The target is an HPt domain-containing protein from Parabacteroides.

Target sequence: MTDKYKCQLQEAGVNLDSALNRFMGNEMLYAKFLRNFVQDESFQKLEESLKAKEIHDAFMYAHTMKGIVANLGIQSLWDILTPMAEQLRNEDPENIPDQQEILKRRYNEICNIINENQL

Starting minibinder: MSDEVIRRFVEAYRSGAISDREVAEEVKEQMRRERRPVNEELVERFLREVRGLPVEERVTHLVELINRLMVEAQRERARELDRRRR

Computed backbone of the complex, before any changes:
Amino acid sequence: MTDKYKCQLQEAGVNLDSALNRFMGNEMLYAKFLRNFVQDESFQKLEESLKAKEIHDAFMYAHTMKGIVANLGIQSLWDILTPMAEQLRNEDPENIPDQQEILKRRYNEICNIINENQL
Amino acid sequence: MSDEVIRRFVEAYRSGAISDREVAEEVKEQMRRERRPVNEELVERFLREVRGLPVEERVTHLVELINRLMVEAQRERARELDRRRR
Repeated sequence: MTDKYKCQLQEAGVNLDSALNRFMGNEMLYAKFLRNFVQDESFQKLEESLKAKEIHDAFMYAHTMKGIVANLGIQSLWDILTPMAEQLRNEDPENIPDQQEILKRRYNEICNIINENQL
Repeated sequence: MSDEVIRRFVEAYRSGAISDREVAEEVKEQMRRERRPVNEELVERFLREVRGLPVEERVTHLVELINRLMVEAQRERARELDRRRR
């Protein structure tokens, strides 16, 4: 991974030190998992589930995403997904629209960084 | 699974202290101690893929296996929680 790529991820709220510890310092393997994250359907399915008011499905996808971003060190998404998943678990959606707006912005930022650095 | 545990598995495997099958069984046992479901298909794929590889490539596959198992365990945990709410 280039220094530019690492810097962009850190500025977007990725804790690279924590993530690379889990990958035993293998940056190429970590980058592979970041590419897989872009392809993961959990975010799209979370949005679809919220639009359809399918709270149980929305919880499943938010909880799944939370675990994945924790493993990848994506702190900026974890910070939003954690309270969102808890509110969906309790079927208390009061703050969900605001959280979804922030989540979408941060998710798109991180995916753009990954896509720009695939080559 | 903690970074410390992953490191211990990697070190034992890299040094040759444990075999391909032994490290796979240790990973599965650790997942079970943590009450996490284990995707056995991923484990069997690991055993096929590392056959005949140099040690550093086998270590890379082990780290990949552990992280894939954790992702799959998160997906299964969410499905279990949703089923219990229905």

All structures and binding effects here come from computation, not experiment.

## Candidate 1

Problem: Binder Leu81 rests against target Phe59 and His63. Binder Arg85 contacts target His56 and hydrogen-bonds to the backbone of Leu88 and Arg89. What do L81A and R85S do?

Solution: The pair is predicted to be neutral, so the starting design remains the baseline. Ala81 keeps only Phe59 and Ser85 grazes His56, suggesting that the lost contacts add little.

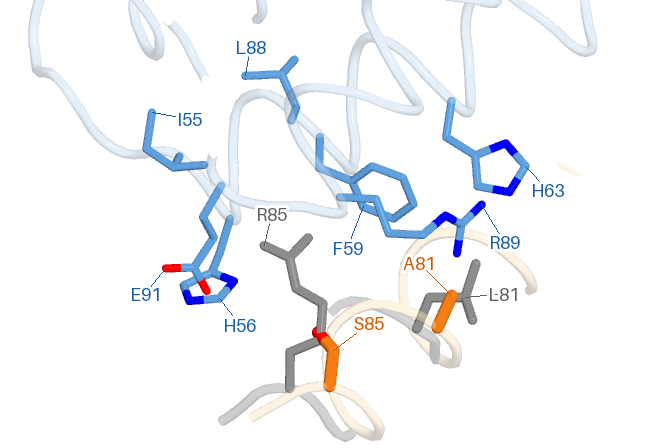
L81A and R85S near target His56, Phe59 and Arg89, with old side chains gray, new ones orange and target residues blue. Here and below, any dashes link polar atoms that lie close in one sampled model; the description keeps to bonds found in a majority of the models.

## Candidate 2

Problem: In binder helix 4, Asn67 lies against target Phe23 and Phe33. Does N67F suit these aromatic neighbors?

Solution: It is computed to be unfavorable. The ring adds contacts with target Arg22 and Asn71, but binder Met1 loses its backbone hydrogen bond to Arg22, perhaps through crowding.

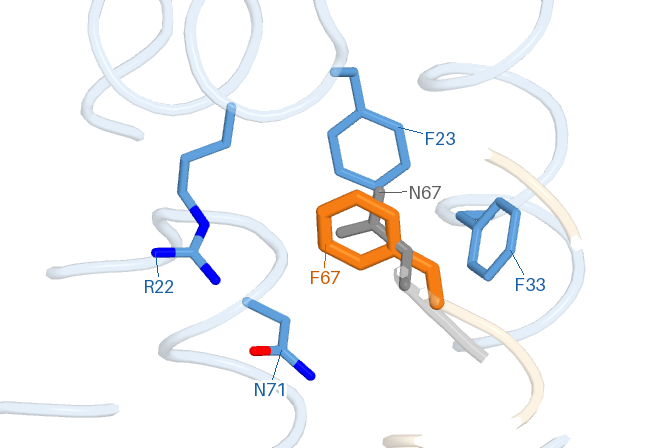
N67F among target Arg22, Phe23, Phe33 and Asn71.

## Candidate 3

Problem: What about N67Q, a longer amide against the same two rings?

Solution: The score is about level. Gln67 keeps both contacts and hydrogen-bonds to target Asn71 and the Arg22 backbone, without evident benefit.

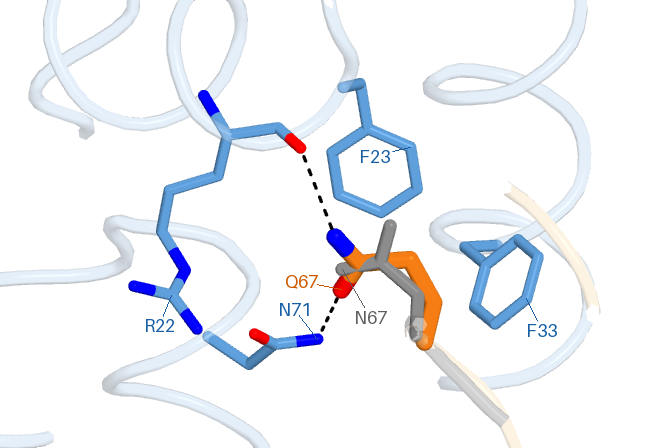
N67Q with target Arg22, Phe23, Phe33 and Asn71.

## Candidate 4

Problem: Binder Arg68 touches target Phe33, while Arg85, in the terminal loop, meets target His56, Leu88 and Arg89. How do R68E and R85M fare?

Solution: This candidate is superior by the score and becomes the baseline. Glu68 retains Phe33, and Met85 trades the backbone hydrogen bonds for contact with target Phe59. Nonpolar packing may help, though either mutation could be responsible.

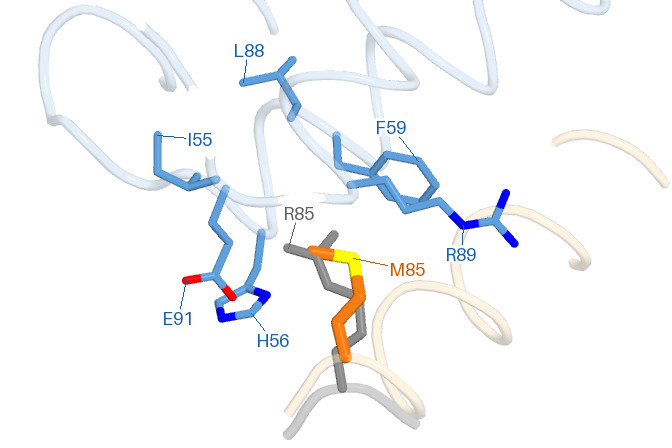
R85M beside target His56, Phe59 and Arg89.

## Candidate 5

Problem: Late in helix 4, binder Asp82 touches target His56 and sits near Asp57. What follows from D82A?

Solution: The mutation is predicted to be beneficial and is carried forward. Ala82 settles against target Met60, and removing the carboxylate probably relieves repulsion from Asp57.

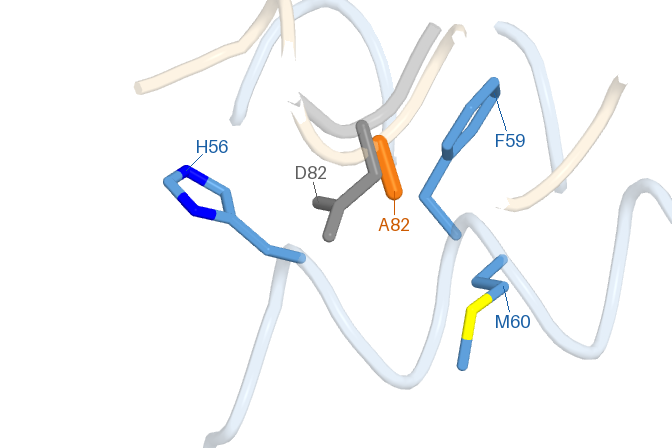
D82A with target His56, Phe59 and Met60.

## Candidate 6

Problem: In binder helix 1, Asp3 contacts target Asn21 and forms a salt bridge with Arg22. Does D3N matter?

Solution: It is computed to be neutral. Asn3 hydrogen-bonds to Arg22, which may compensate for the lost charge pair.

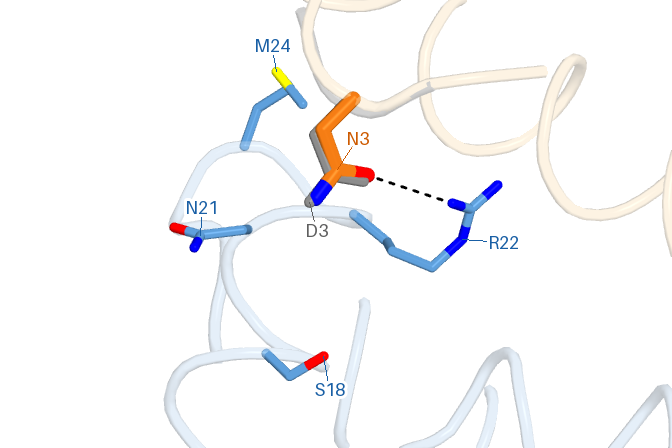
D3N near target Asn21 and Arg22.

## Candidate 7

Problem: Binder Met85 lies against target His56, Phe59 and Arg89. What happens when M85R restores arginine?

Solution: By the model, binding becomes less likely. Arg85 only brushes His56. This isolated reversal supports keeping methionine, probably for its nonpolar packing.

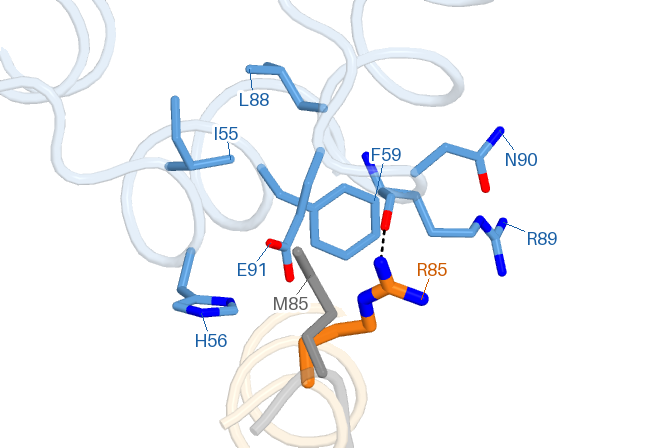
M85R beside target His56, Phe59 and Arg89.

## Candidate 8

Problem: Along binder helix 4, Glu68 meets target Phe33 and Gln74 meets target Gly67. What do E68Y and Q74E change?

Solution: Together they are predicted to be neutral. Each keeps its partner, and neither the ring nor the acid finds another.

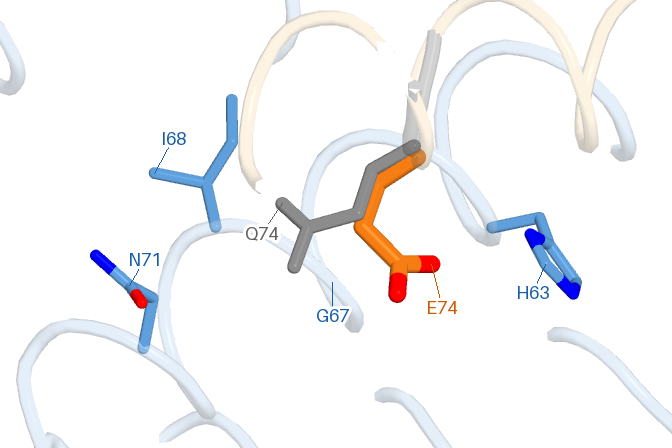
Q74E near target His63 and Gly67.

## Candidate 9

Problem: Q74N and L81A shorten binder side chains that touch target Gly67 and the Phe59–His63 patch, respectively. How does the candidate compare?

Solution: It roughly ties the baseline by the score. Asn74 hydrogen-bonds to the backbone of target Thr64, while Ala81 loses His63. Leucine again seems dispensable.

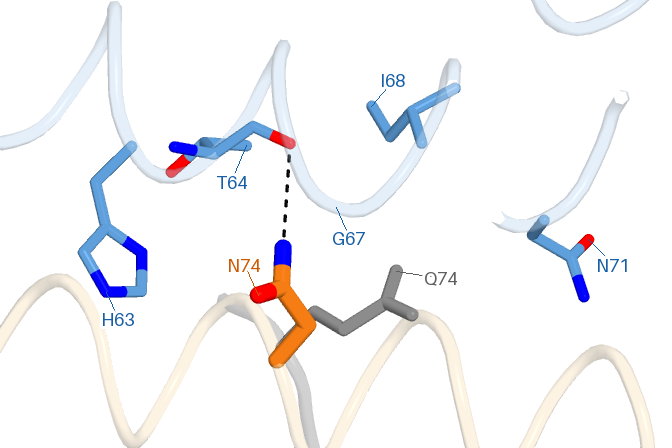
Q74N beside target Thr64 and Gly67.

## Candidate 10

Problem: In the baseline's helix 4, Thr60 hydrogen-bonds to target Asn26, and Glu64 contacts target Leu29 and Phe33 while forming a salt bridge with Lys32. What do T60N and E64L do?

Solution: They are computed to be strongly unfavorable. The hydrogen bond and packing at these positions survive, but the salt bridge goes, and binder Arg7 leaves target Met24. The missing charge pair is a plausible cause, though it is not isolated.

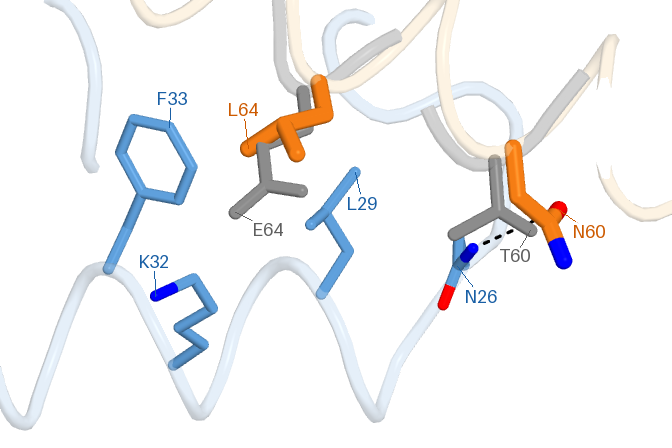
T60N and E64L facing target Asn26, Leu29, Lys32 and Phe33.

## Candidate 11

Problem: Binder Asp3 pairs with target Arg22, and Val63 in helix 4 nestles among target Phe23, Met24 and Leu29. How do the longer side chains of D3E and V63M fare?

Solution: The candidate is far inferior by the score. Glu3 loses the salt bridge, while Met63 keeps valine's partners. Since D3N gives up that bridge harmlessly, crowding by methionine seems the likelier cause.

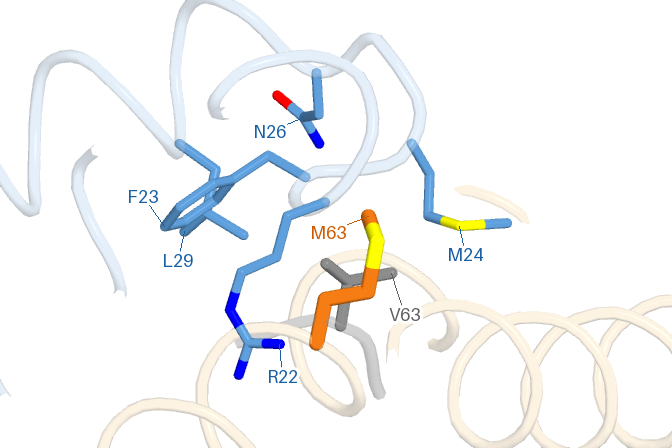
V63M among target Phe23, Met24 and Leu29.

## Candidate 12

Problem: Midway along helix 4, binder Val71 lightly contacts target Ile68 and Asn71. What is the effect of V71N?

Solution: Binding is about equally likely, by the model. The new asparagine hydrogen-bonds to target Asn71, perhaps offsetting the contacts that binder Val10 and Arg86 lose.

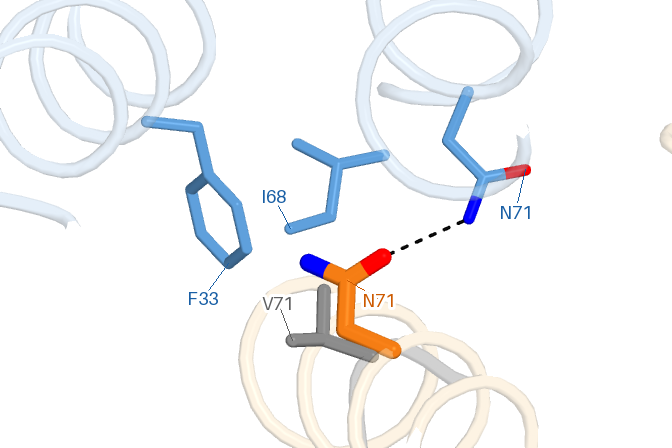
Binder V71N near target Ile68 and Asn71.

## Candidate 13

Problem: Binder Ala78, in helix 4, sits against target Met60, His63 and Thr64, and the binder's last residue, Arg86, touches target His56. What comes of A78T and R86Q?

Solution: The pair is predicted to be highly deleterious. Thr78 adds hydrogen bonds to His63 and Thr64, while Gln86 makes no lasting contact. A branched, polar side chain may fit poorly at 78, but the two effects are not separated.

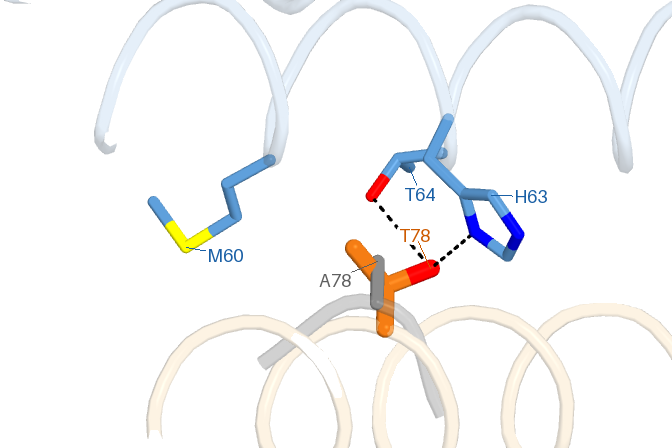
A78T against target Met60, His63 and Thr64.

## Candidate 14

Problem: T60S and E64W replace the binder's partners for target Asn26 and Lys32. How do a smaller hydroxyl side chain and a large ring compare?

Solution: The combination is computed to be unfavorable. Ser60 keeps the hydrogen bond, and Trp64 contacts target Leu29 and Phe33. Again, packing apparently cannot replace the salt bridge.

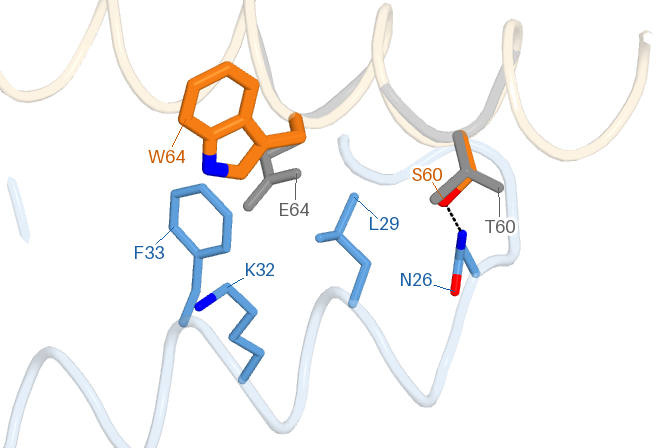
T60S and E64W with target Asn26, Leu29, Lys32 and Phe33.

## Candidate 15

Problem: Binder Asp3 engages target Asn21 and Arg22, and binder Gln74 touches target Gly67. What happens with D3A and Q74A?

Solution: This candidate is more likely to bind, by the model, and becomes the baseline. Ala3 keeps Asn21 without the salt bridge, Ala74 keeps Gly67, and binder Ile6 gains Arg22. Binder Thr60 and Arg86 lose their contacts. These changes offer no clear explanation, though alanine's preference for helices may contribute.

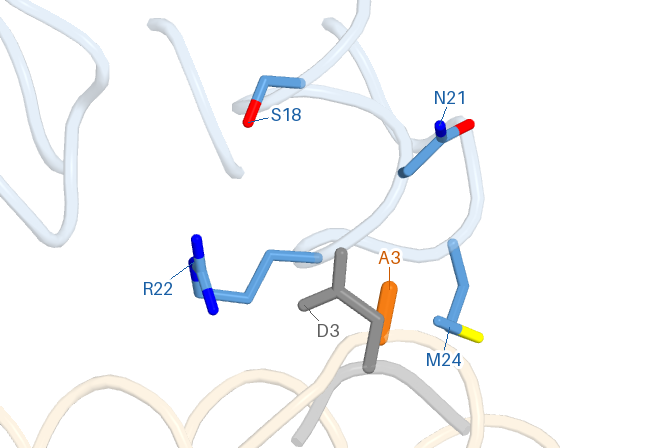
D3A near target Asn21 and Arg22.

## Candidate 16

Problem: Binder Arg7, in helix 1, leans on target Met24, while binder Glu64 spans target Leu29, Lys32 and Phe33. What do R7I and E64D bring?

Solution: The result is inferior by the score. The binder shifts, with Ile7 also reaching target Asn26 and Leu29. Asp64 retains the salt bridge but loses its packing, so side-chain length may matter as well as charge. Either mutation could drive the shift.

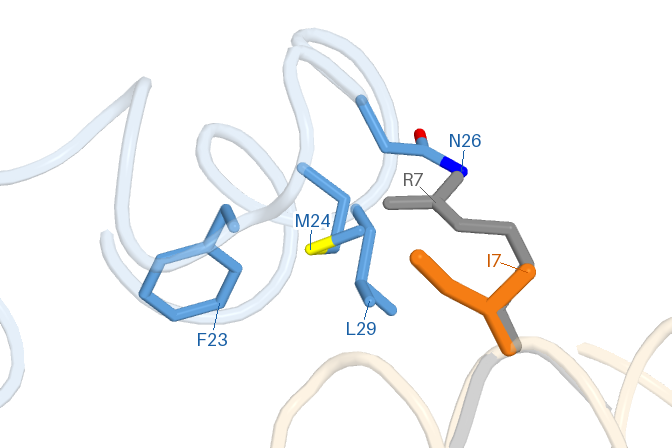
R7I near target Met24, Asn26 and Leu29, with the old binder overlaid on the new pose.

## Candidate 17

Problem: A78G removes the binder methyl group facing target Met60, His63 and Thr64. Does that matter?

Solution: The change is predicted to be neutral. Gly78 only skims those residues, suggesting that the methyl contributes little.

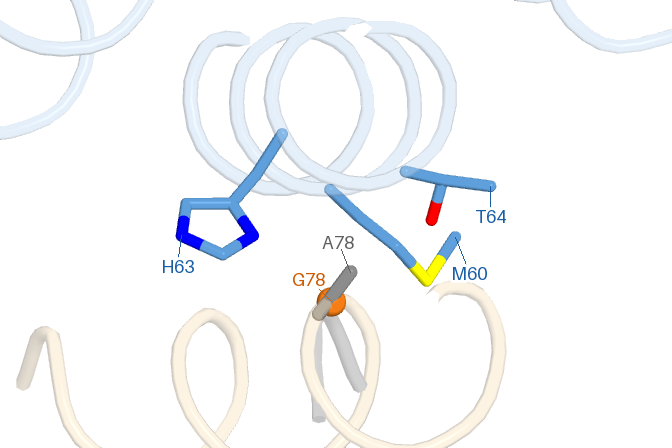
A78G opposite target Met60, His63 and Thr64.

## Candidate 18

Problem: Binder Arg7 and Arg79 contact target Met24 and Met60, respectively. How do R7F and R79P fare?

Solution: By the model, binding is far less likely. The binder cannot be placed reliably, so its contacts are unknown. Proline may disrupt helix 4, although Phe7 could also contribute.

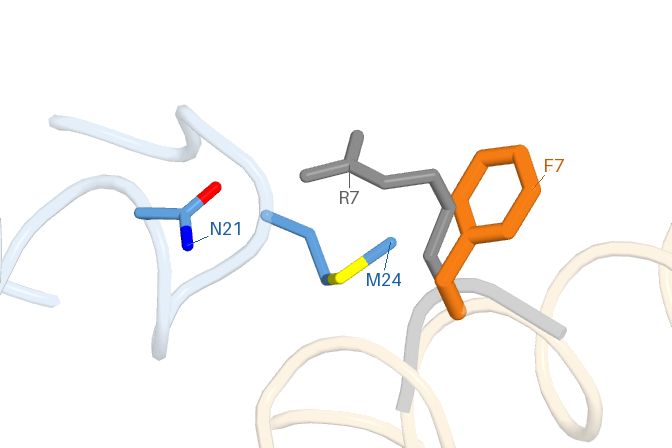
R7F with target Asn21 and Met24.

## Candidate 19

Problem: Binder Ala17 sits in a loop without a consistent target partner, and binder Glu68 touches target Phe33. What do A17S and E68M do?

Solution: They are computed to be neutral, and the baseline stands. Ser17 remains unengaged and Met68 keeps Phe33. Binder Arg86 gains contact with target His56 and a salt bridge with Asp57, to no apparent advantage.

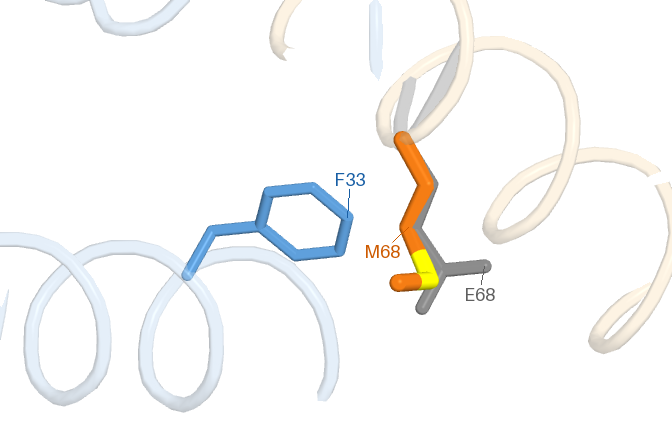
E68M beside target Phe33.

## What the predictions favor

The best design is candidate 15, which carries D3A, R68E, Q74A, D82A and R85M. It is far superior to the start by the score, and its interface is predicted with confidence.

Final sequence: MSAEVIRRFVEAYRSGAISDREVAEEVKEQMRRERRPVNEELVERFLREVRGLPVEERVTHLVELINELMVEAARERARELARRMR

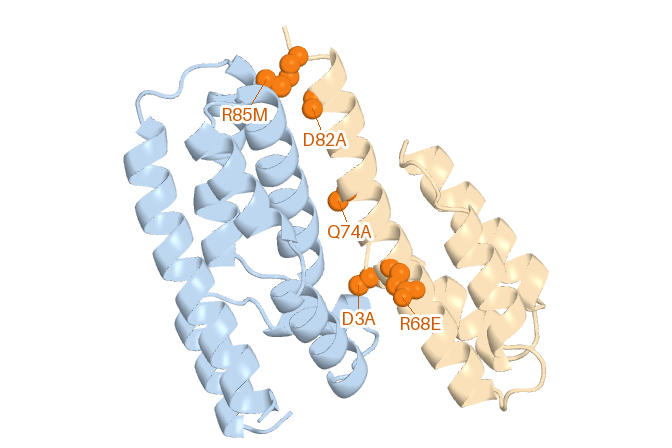
The final complex, with the target pale blue, the binder pale orange and side chains that differ from the start as orange spheres.

Binder helix 4 carries most of the interface, while Ile6, Arg7 and Val10 of helix 1 gather around target Met24. The clearest predicted preferences, each isolated by a single mutation, are alanine over aspartate at binder position 82, near target Asp57; methionine over arginine at 85, against target His56 and Phe59; and an amide over phenylalanine at 67.

Paired mutations give less certain support for compact valine at binder position 63, a very small residue at 78, and glutamate at 64, where it both packs and pairs with target Lys32. Alanines at binder positions 3 and 74 are favored together, while 68, 71 and 81 tolerate the replacements tried. Binder Arg75 forms a salt bridge with target Asp40, but its importance is untested.

The predictions favor avoiding an acid facing target Asp57, extra bulk at close-fitting positions and, probably, proline in helix 4. Added hydrogen bonds alone do not reliably improve predicted binding.